Biochemist: The target is head decoration protein D of bacteriophage lambda, which stabilizes the phage capsid. The binder is a nanobody of 122 residues.

Target sequence: MSKFVETTYTNKKSILKFPDHYVNLTVTVSDAGVTANAEGKKIVPAGTIVGGGFLASESVMAVKKNDAAAEGVLFNDVDVTYGPAPGAAMIHGFVALDKLPEVPTAEAIAALKQITFLK

Starting nanobody: QWQLVESGGGLVQAGGSLRLSCTASGFTISNRVVGWYRQTAGNEREWVAFITSSGYPLYADSVKGRFTISRDNAKNTVYLQMNSLKPEDTAVYYCATNKRIGHSEGDFTLYWGQGTPVTVSS

Computed backbone of the complex, before any changes:
């Protein structure tokens, strides 16, 4: 049996309003423009609105796109400290607005036709 | 218990080739994104390549055209074929995949193998 140092993830909040009702797509998350936090890690937080063409092509990495080019909502935190990394983008589901790191723009909401943003 | 074990590293002359293997045990790598990263002495690790869950390869610009990533799900193994090697490719090569570290969908970390050293002499 492996031994883990148990790390408490208190305050880690799901972006889901309805946890049984979502569809995720596996994406490659870009490290472009991501700055290191106090621990020296580059984290793209869950709830980041992402796009850039990844719905059409696996060759396209998911980047932050809180605008009309939005394609999904990042489902989990992604550690990009060492460069691009795999993550999950929600493409359909119900999102709690108060759990997002940034308020979605009207353009992003309009582009995300299969995602409902709720209070 | 999860394990990722890299193999195939060694000493090679510039222009040569090596094939690295990353074999998983305790879990299956089918339907997972698996990546290769490398670390040169005195530097941070850097991304080299991914293979997506569907088998699509992605490469860093510095290795594109020289390195090929592939997957053999029957052997639970991902390969990195490295051709036209340069002294700049000298590094410890690590494979990695994401691992859930809690009960929440948002609790992931990169799970790393032990690394396999590659030295490219001029």
């Amino acid at each position: 049996m492996s031994k883990f140092v148990e790390t408490t993830y208190t305050n880690k909040k799901s972006i889901l309003k309805f946890p049984d009702h979502y569809v995720n797509l596996t994406v490659t998350v870009s490290d472009a423009g991501v700055t290191a936090n106090a621990e020296g890690k580059k984290i793209v937080p869950a709830g980041t609105i992402v796009g850039g063409g990844f719905l059409a092509s696996e060759s396209v990495m998911a980047v932050k796109k809180n605008d009309a080019a939005a394609e999904g909502v990042l489902f989990n935190d992604v550690d990009v400290t060492y460069g691009p990394a795999p993550g999950a983008a929600m493409i359909h589901g119900f999102v709690a607005l108060d759990k997002l790191p940034e308020v979605p723009t009207a353009e992003a909401i309009a582009a995300l036709k299969q995602i409902t943003f709720l209070k | 218990q999860w394990q990722l074990v890299e193999s195939g590293g060694g000493l090679v002359q510039a222009g040569g080739s090596l094939r690295l293997s990353c074999t998983a045990s305790g879990f299956t790598i089918s339907n997972r994104v698996v990546g290769w990263y490398r670390q040169t002495a005195g530097n941070e690790r850097e991304w080299v390549a991914f293979i997506t869950s569907s088998g699509y390869p992605l490469y860093a610009d510095s290795v594109k055209g020289r390195f090929t990533i592939s997957r053999d799900n029957a052997k639970n193994t991902v390969y990195l074929q490295m051709n036209s090697l340069k002294p700049e490719d000298t590094a410890v090569y690590y494979c990695a995949t994401n691992k859930r570290i809690g009960h929440s969908e948002g609790d992931f970390t990169l799970y790393w193998g032990q690394g396999t050293p590659v030295t490219v002499s001029s």

Where does the nanobody sit?

Structural biologist: On a patch of strands and loops. Numbering each chain sequentially, its framework meets target Met61, Tyr82 and Pro84, its CDR2 loop reaches target Thr28, Glu58 and Ser59, and all three CDR loops touch target Pro86. The structures and binding outcomes here are all predictions, with no measurements behind them.

Biochemist: The first trial is Y56R, in CDR2, where Tyr56 lies against target Glu58 and Ser59. Does it make the binder less effective?

Structural biologist: Yes, it is predicted to be less effective, so the start remains the working design. The arginine variant cannot be placed reliably, so there are no contacts to explain why.

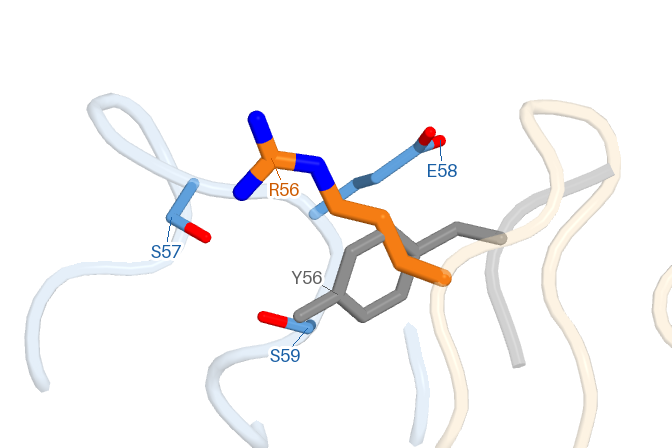
Y56R beside target Ser57, Glu58 and Ser59, with the old side chain gray, the new one orange and target residues blue. Here and below, any dashes link polar atoms that lie close in one sampled model; the discussion ignores those that don't recur across predictions.

Biochemist: In CDR1, Val33 touches target Pro86. Quick check on V33I: gain, loss, or wash?

Structural biologist: A predicted gain, and it joins the working design. Ile33 keeps that contact and adds target Thr26, Val27 and Thr28. Its extra carbon probably fills space beside that strand.

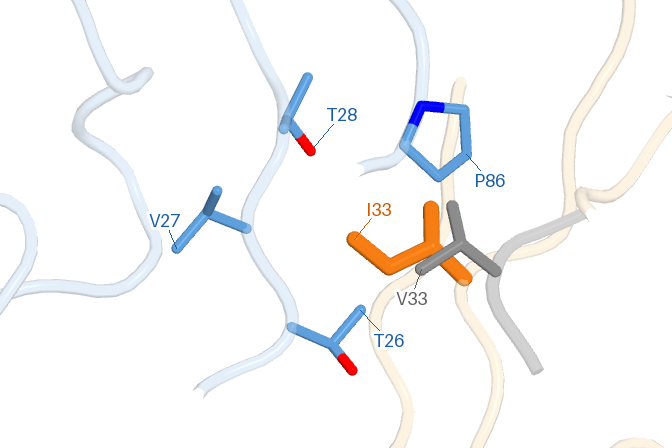
V33I with target Thr26, Val27, Thr28 and Pro86.

Biochemist: Asp107 in CDR3 only grazes target Asn11. Does binding get worse or better with D107H?

Structural biologist: Most likely neither, by prediction, so aspartate stays. Histidine finds no lasting partner, which suggests this side chain contributes little.

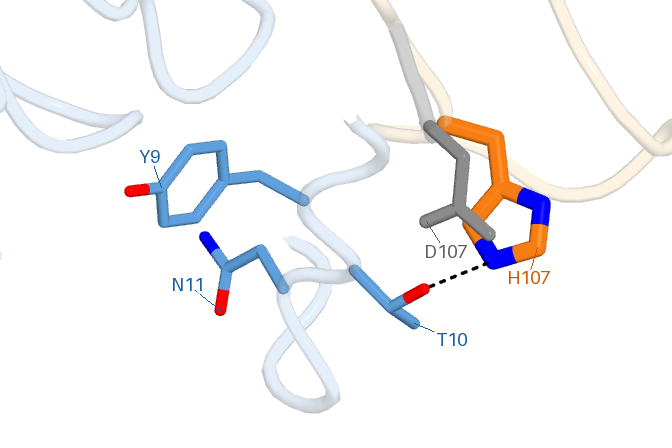
D107H with target Tyr9, Thr10 and Asn11.

Biochemist: Thr52 in CDR2 rests against target Glu58 and hydrogen-bonds to it. Is T52A worth pursuing?

Structural biologist: No, it is modelled to bind worse, and threonine stays. Alanine hardly reaches the glutamate, and the binder shifts. The likely cost is the hydroxyl, a good donor for a carboxylate.

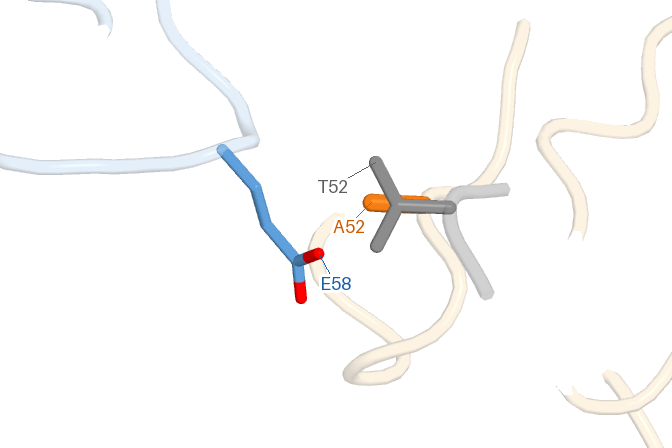
T52A with target Glu58.

Biochemist: Gly106 in CDR3 brushes target Asn76. Is G106L expected to enhance or reduce affinity?

Structural biologist: It is expected to do neither, so glycine stays. Leucine settles against target Asn11 and Phe75 as the binder repositions. Perhaps the rearrangement offsets the added packing.

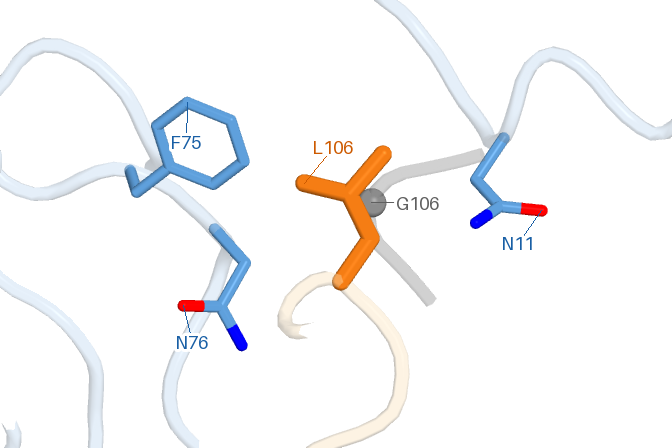
G106L with target Asn11, Phe75 and Asn76.

Biochemist: Back to binder Tyr56, against target Glu58 and Ser59. Does Y56F make binding less effective?

Structural biologist: No, it is computed to be about equally effective, and tyrosine stays. Phenylalanine covers the same residues, so the ring seems to matter more than the hydroxyl.

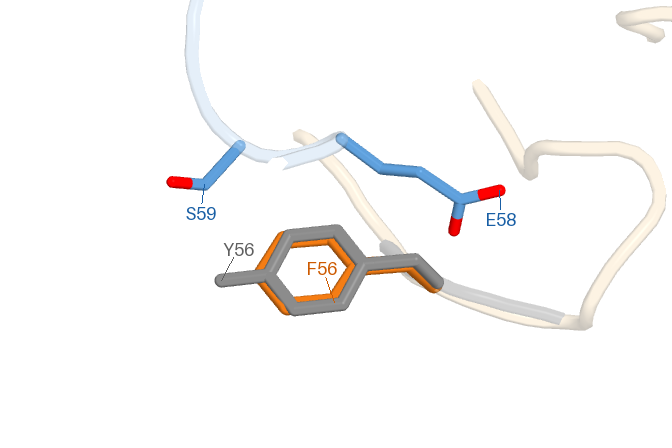
Y56F with target Glu58 and Ser59.

Biochemist: His103 in CDR3 makes faint contact with target Phe75. H103G: gain, loss, or wash?

Structural biologist: A predicted wash, so histidine remains. Glycine has no consistent contact, but there is apparently little to lose.

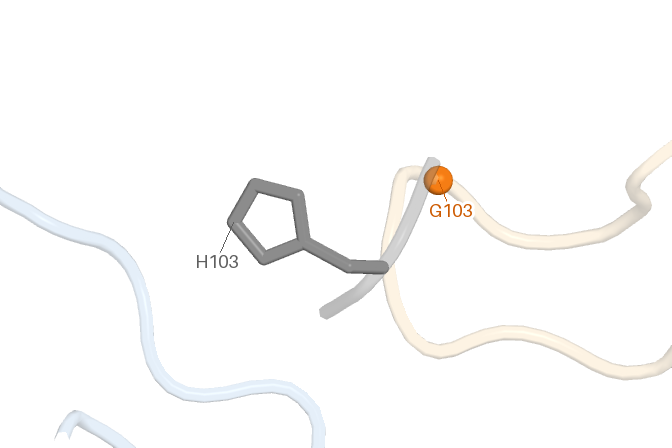
H103G, with the old binder laid onto the new pose and no target residue close enough to draw.

Biochemist: Y56H puts another ring in place of the tyrosine lying on target Glu58 and Ser59. Worse or better?

Structural biologist: Most likely neither, the prediction says, and the working design keeps tyrosine. Histidine holds both contacts, though the binder moves and its Ile33 loses target Thr28. Since phenylalanine and histidine serve where arginine falls short, this spot seems to prefer an aromatic ring.

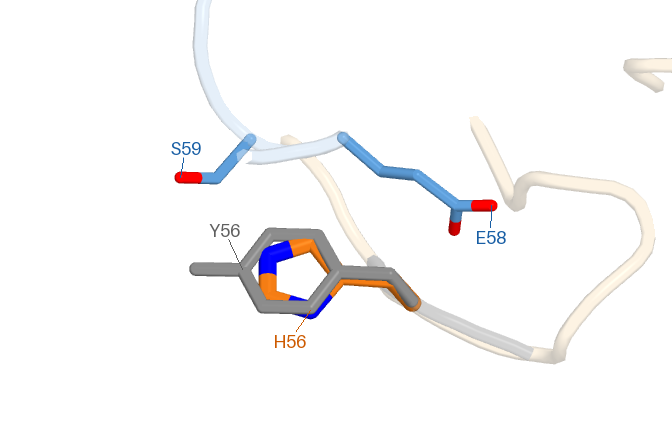
Y56H with target Glu58 and Ser59.

Biochemist: Asn98 in CDR3 sits against target Pro86 and hydrogen-bonds to its backbone. Is N98Y worth pursuing?

Structural biologist: No, predicted binding is far worse, so it is dropped. Tyrosine bonds to the backbone of target Pro84 and meets target Ala85 and Pro86, but the binder is displaced, and its Ile33 loses target Thr26, Val27 and Thr28. The ring is probably too bulky here.

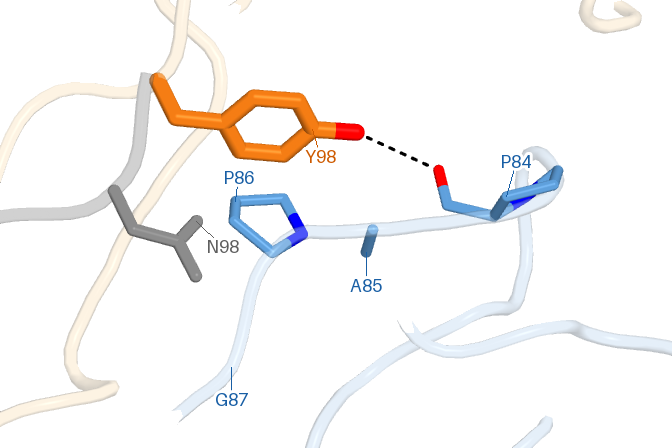
N98Y with target Pro84, Ala85, Pro86 and Gly87.

Biochemist: Phe108 in CDR3 only skims target Asn76, Asp77 and Ala88. Should F108G enhance or reduce affinity?

Structural biologist: It is expected to enhance it, and the swap is carried forward. Glycine lightly touches target Asp77, Val78 and Asp79. The binder resettles, bringing its Phe50 and Leu58 onto target Met61, while that leucine leaves target Thr28. Removing a large, poorly packed ring may let the rest seat better.

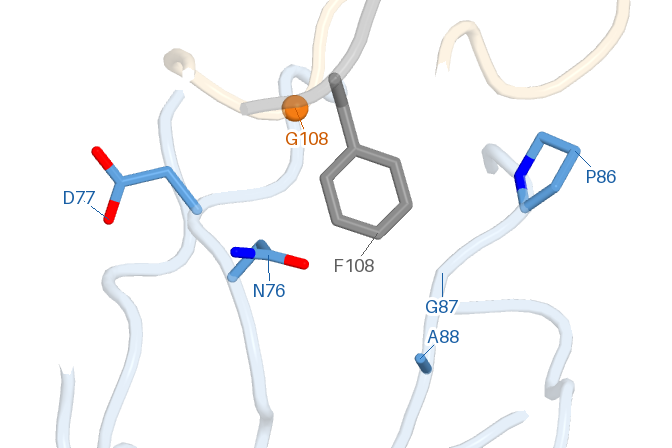
F108G with target Asn76, Asp77, Pro86, Gly87 and Ala88.

Biochemist: Ile101 in CDR3 has no stable contact with the target. Does I101P make the binder less effective?

Structural biologist: No, more effective in the prediction, and it enters the working design. Proline just grazes target Thr26, but the backbones of binder Gly102 and Gly106 gain hydrogen bonds to target Asn24 and Asn76, respectively. Proline restricts backbone rotation, so it plausibly holds the loop in a useful shape.

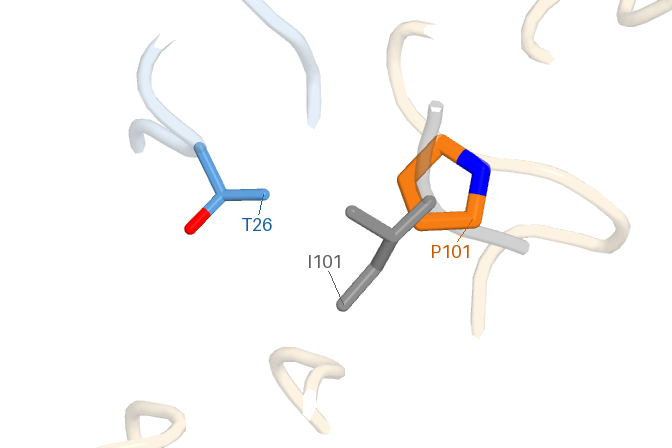
I101P with target Thr26.

Biochemist: N98I replaces the binder asparagine that bonds to the backbone of target Pro86. Gain, loss, or wash?

Structural biologist: A computed loss, so asparagine stays. Isoleucine contacts target Pro86 and Gly87, but its side chain cannot hydrogen-bond. Binder Pro101 gains packing on target Thr26, while binder Leu58 loses target Met61. Both swaps at this position suggest a need for a compact polar side chain.

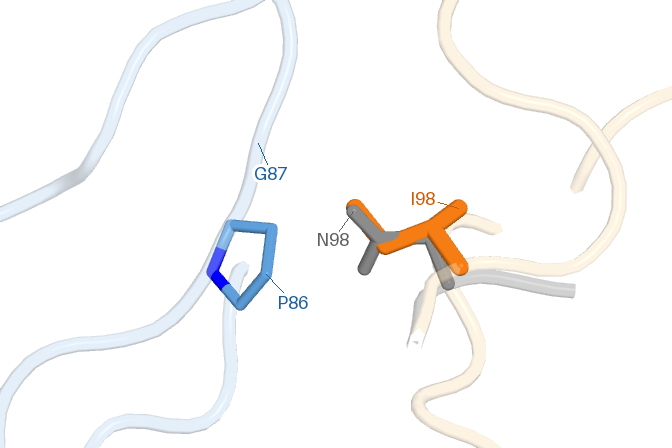
N98I with target Pro86 and Gly87.

Biochemist: Now I33W, H103R and S104I together. Binder Ile33 covers target Thr26, Val27, Thr28 and Pro86. In CDR3, His103 and Ser104 brush target Tyr22 and Phe75, and the histidine also grazes target Asn76. Worse or better?

Structural biologist: Far worse, by prediction, and none is kept. Tryptophan hydrogen-bonds to target Thr28 and still meets Pro86. Arginine lies against target Leu25, forms a salt bridge with Glu58 and pairs backbones with Thr26, while the new isoleucine skims target Asn24. But the binder shifts: its Phe50 loses target Ala85 and Pro86, and its Asn98 loses the backbone bond. That disruption probably outweighs the gains, though no single swap can be blamed.

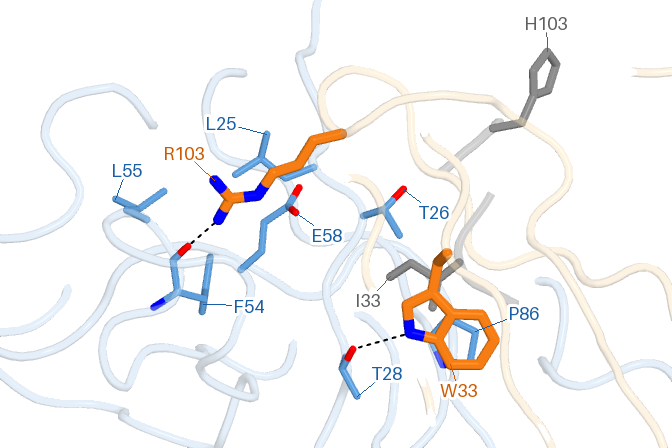
I33W and H103R with target residues including Leu25, Thr26, Thr28, Glu58 and Pro86.

Biochemist: Leu58 in CDR2 rests on target Ser59 and Met61. Is L58D worth pursuing?

Structural biologist: No, it is modelled to bind far worse, so leucine stays. Aspartate scarcely reaches either residue. A short, charged group that prefers water is probably a poor partner for methionine.

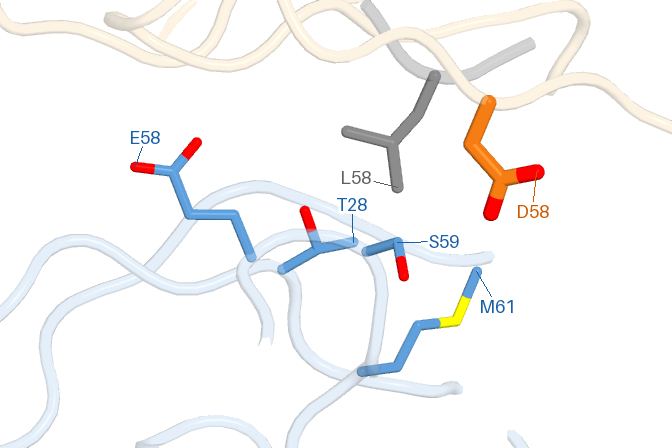
L58D with target Thr28, Glu58, Ser59 and Met61.

Biochemist: This trial combines Y56K, D107Y and L110I. Binder Tyr56 lies on target Glu58 and Ser59; in CDR3, Asp107 grazes target Asn76 and Asp77, and Leu110 presses on target Pro86. Enhancing or reducing?

Structural biologist: Expected to reduce affinity sharply, so all three are dropped. The new tyrosine meets target Asn76, but lysine keeps only faint contact, and isoleucine merely brushes target Asp79 and Ala85. The binder moves, and its Phe50 loses target Met61. Lost packing at binder positions 56 and 110 may both contribute, but the effects cannot be separated.

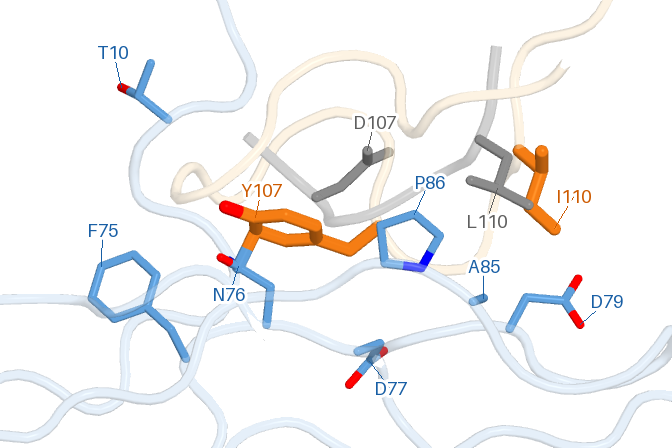
D107Y and L110I with target residues including Asn76, Asp77, Asp79, Ala85 and Pro86.

Biochemist: Take S104P, G108A and L110M, all in CDR3. Ser104 skims target Tyr22 and Phe75, Gly108 skims target Asn76 and Asp77, and Leu110 sits on target Pro86. Is the binder less effective with these swaps?

Structural biologist: No, it is predicted to be more effective, and all three join the working design. Proline nestles against target Leu16, Tyr22 and Phe75, alanine fits against target Asp77, Val78 and Asp79, and methionine retains target Pro86. The backbone of binder His103 also gains a hydrogen bond to target Asn76. Snugger packing is the likely reason, with the credit belonging to the set.

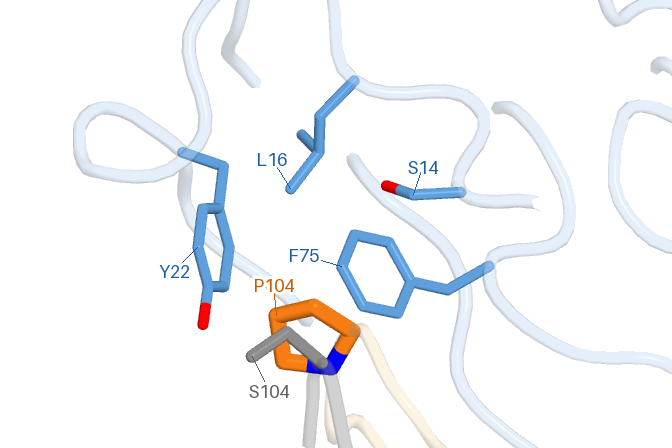
S104P with target Ser14, Leu16, Tyr22 and Phe75.

Biochemist: Gly102 in CDR3 bonds through its backbone to target Asn24 and Asn76. G102A: gain, loss, or wash?

Structural biologist: A predicted loss, so glycine stays. Alanine only brushes target Tyr22, Asn24, Phe75 and Ala88. Both bonds disappear, as does the one from binder His103 to target Asn76. The loop probably needs glycine's small size or its unusual backbone angles.

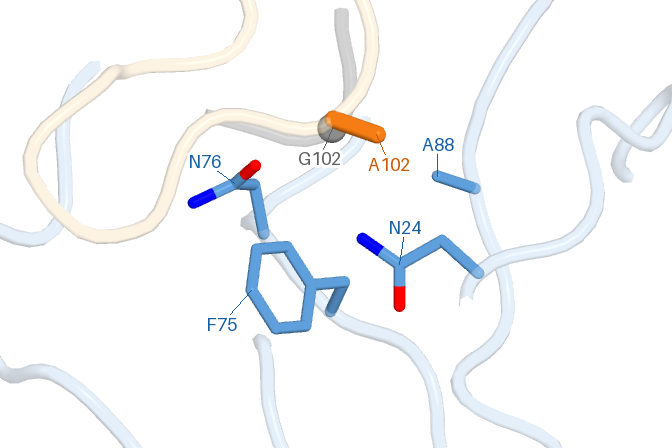
G102A with target Asn24, Phe75, Asn76 and Ala88.

Biochemist: Glu105 in CDR3 lies against target Lys12 and forms a salt bridge with it. Does binding get worse or better with E105P?

Structural biologist: Much worse, according to the prediction, so glutamate stays. Proline makes no lasting contact, binder Gly102 loses its bond to target Asn24, and binder Pro104 leaves target Leu16 and Tyr22. Besides removing the charge pair, the swap probably distorts the loop.

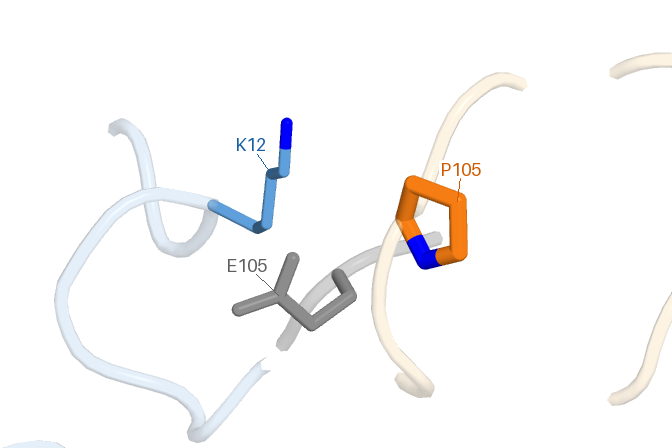
E105P with target Lys12.

Biochemist: Which design comes out best overall?

Structural biologist: The one carrying V33I, I101P, S104P, F108A and L110M relative to the start. Its predicted binding is far better than the start's, and its interface is modelled with confidence.

Its sequence: QWQLVESGGGLVQAGGSLRLSCTASGFTISNRIVGWYRQTAGNEREWVAFITSSGYPLYADSVKGRFTISRDNAKNTVYLQMNSLKPEDTAVYYCATNKRPGHPEGDATMYWGQGTPVTVSS

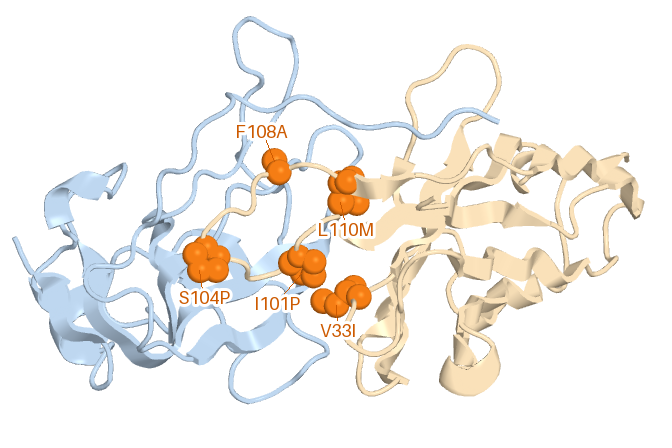
The whole final complex, with the target pale blue, the binder pale orange and side chains that differ from the start as orange spheres.

Biochemist: So what does this target want from a binder?

Structural biologist: The predictions favor close packing around target Tyr82 through Pro86. The binder supplies it through framework Tyr37, Arg45, Trp47 and Trp112, plus Phe50, none of which these trials vary. Around target Pro86, they favor isoleucine at binder position 33, asparagine at 98 for its hydrogen bond, and leucine or methionine at 110.

In CDR2, they favor hydroxyls at 52 and 54 facing target Glu58, though only 52 is tested, an aromatic ring at 56, and a hydrophobic side chain at 58 beside target Met61.

In CDR3, they favor a loop whose backbone reaches target Asn24 and Asn76, with proline at binder position 101 and glycine at 102. The loop also does best with glutamate at 105 for target Lys12, a small residue at 108 and, as part of a combined swap, proline at 104. Single swaps at binder positions 103, 106 and 107 make little difference where tried.

The predictions argue against bulk or a lost hydrogen bond at binder position 98, a long basic side chain at 56, an acid at 58, even a methyl at 102, and proline at 105. New contacts are unlikely to help if they cost the packing around target Pro86.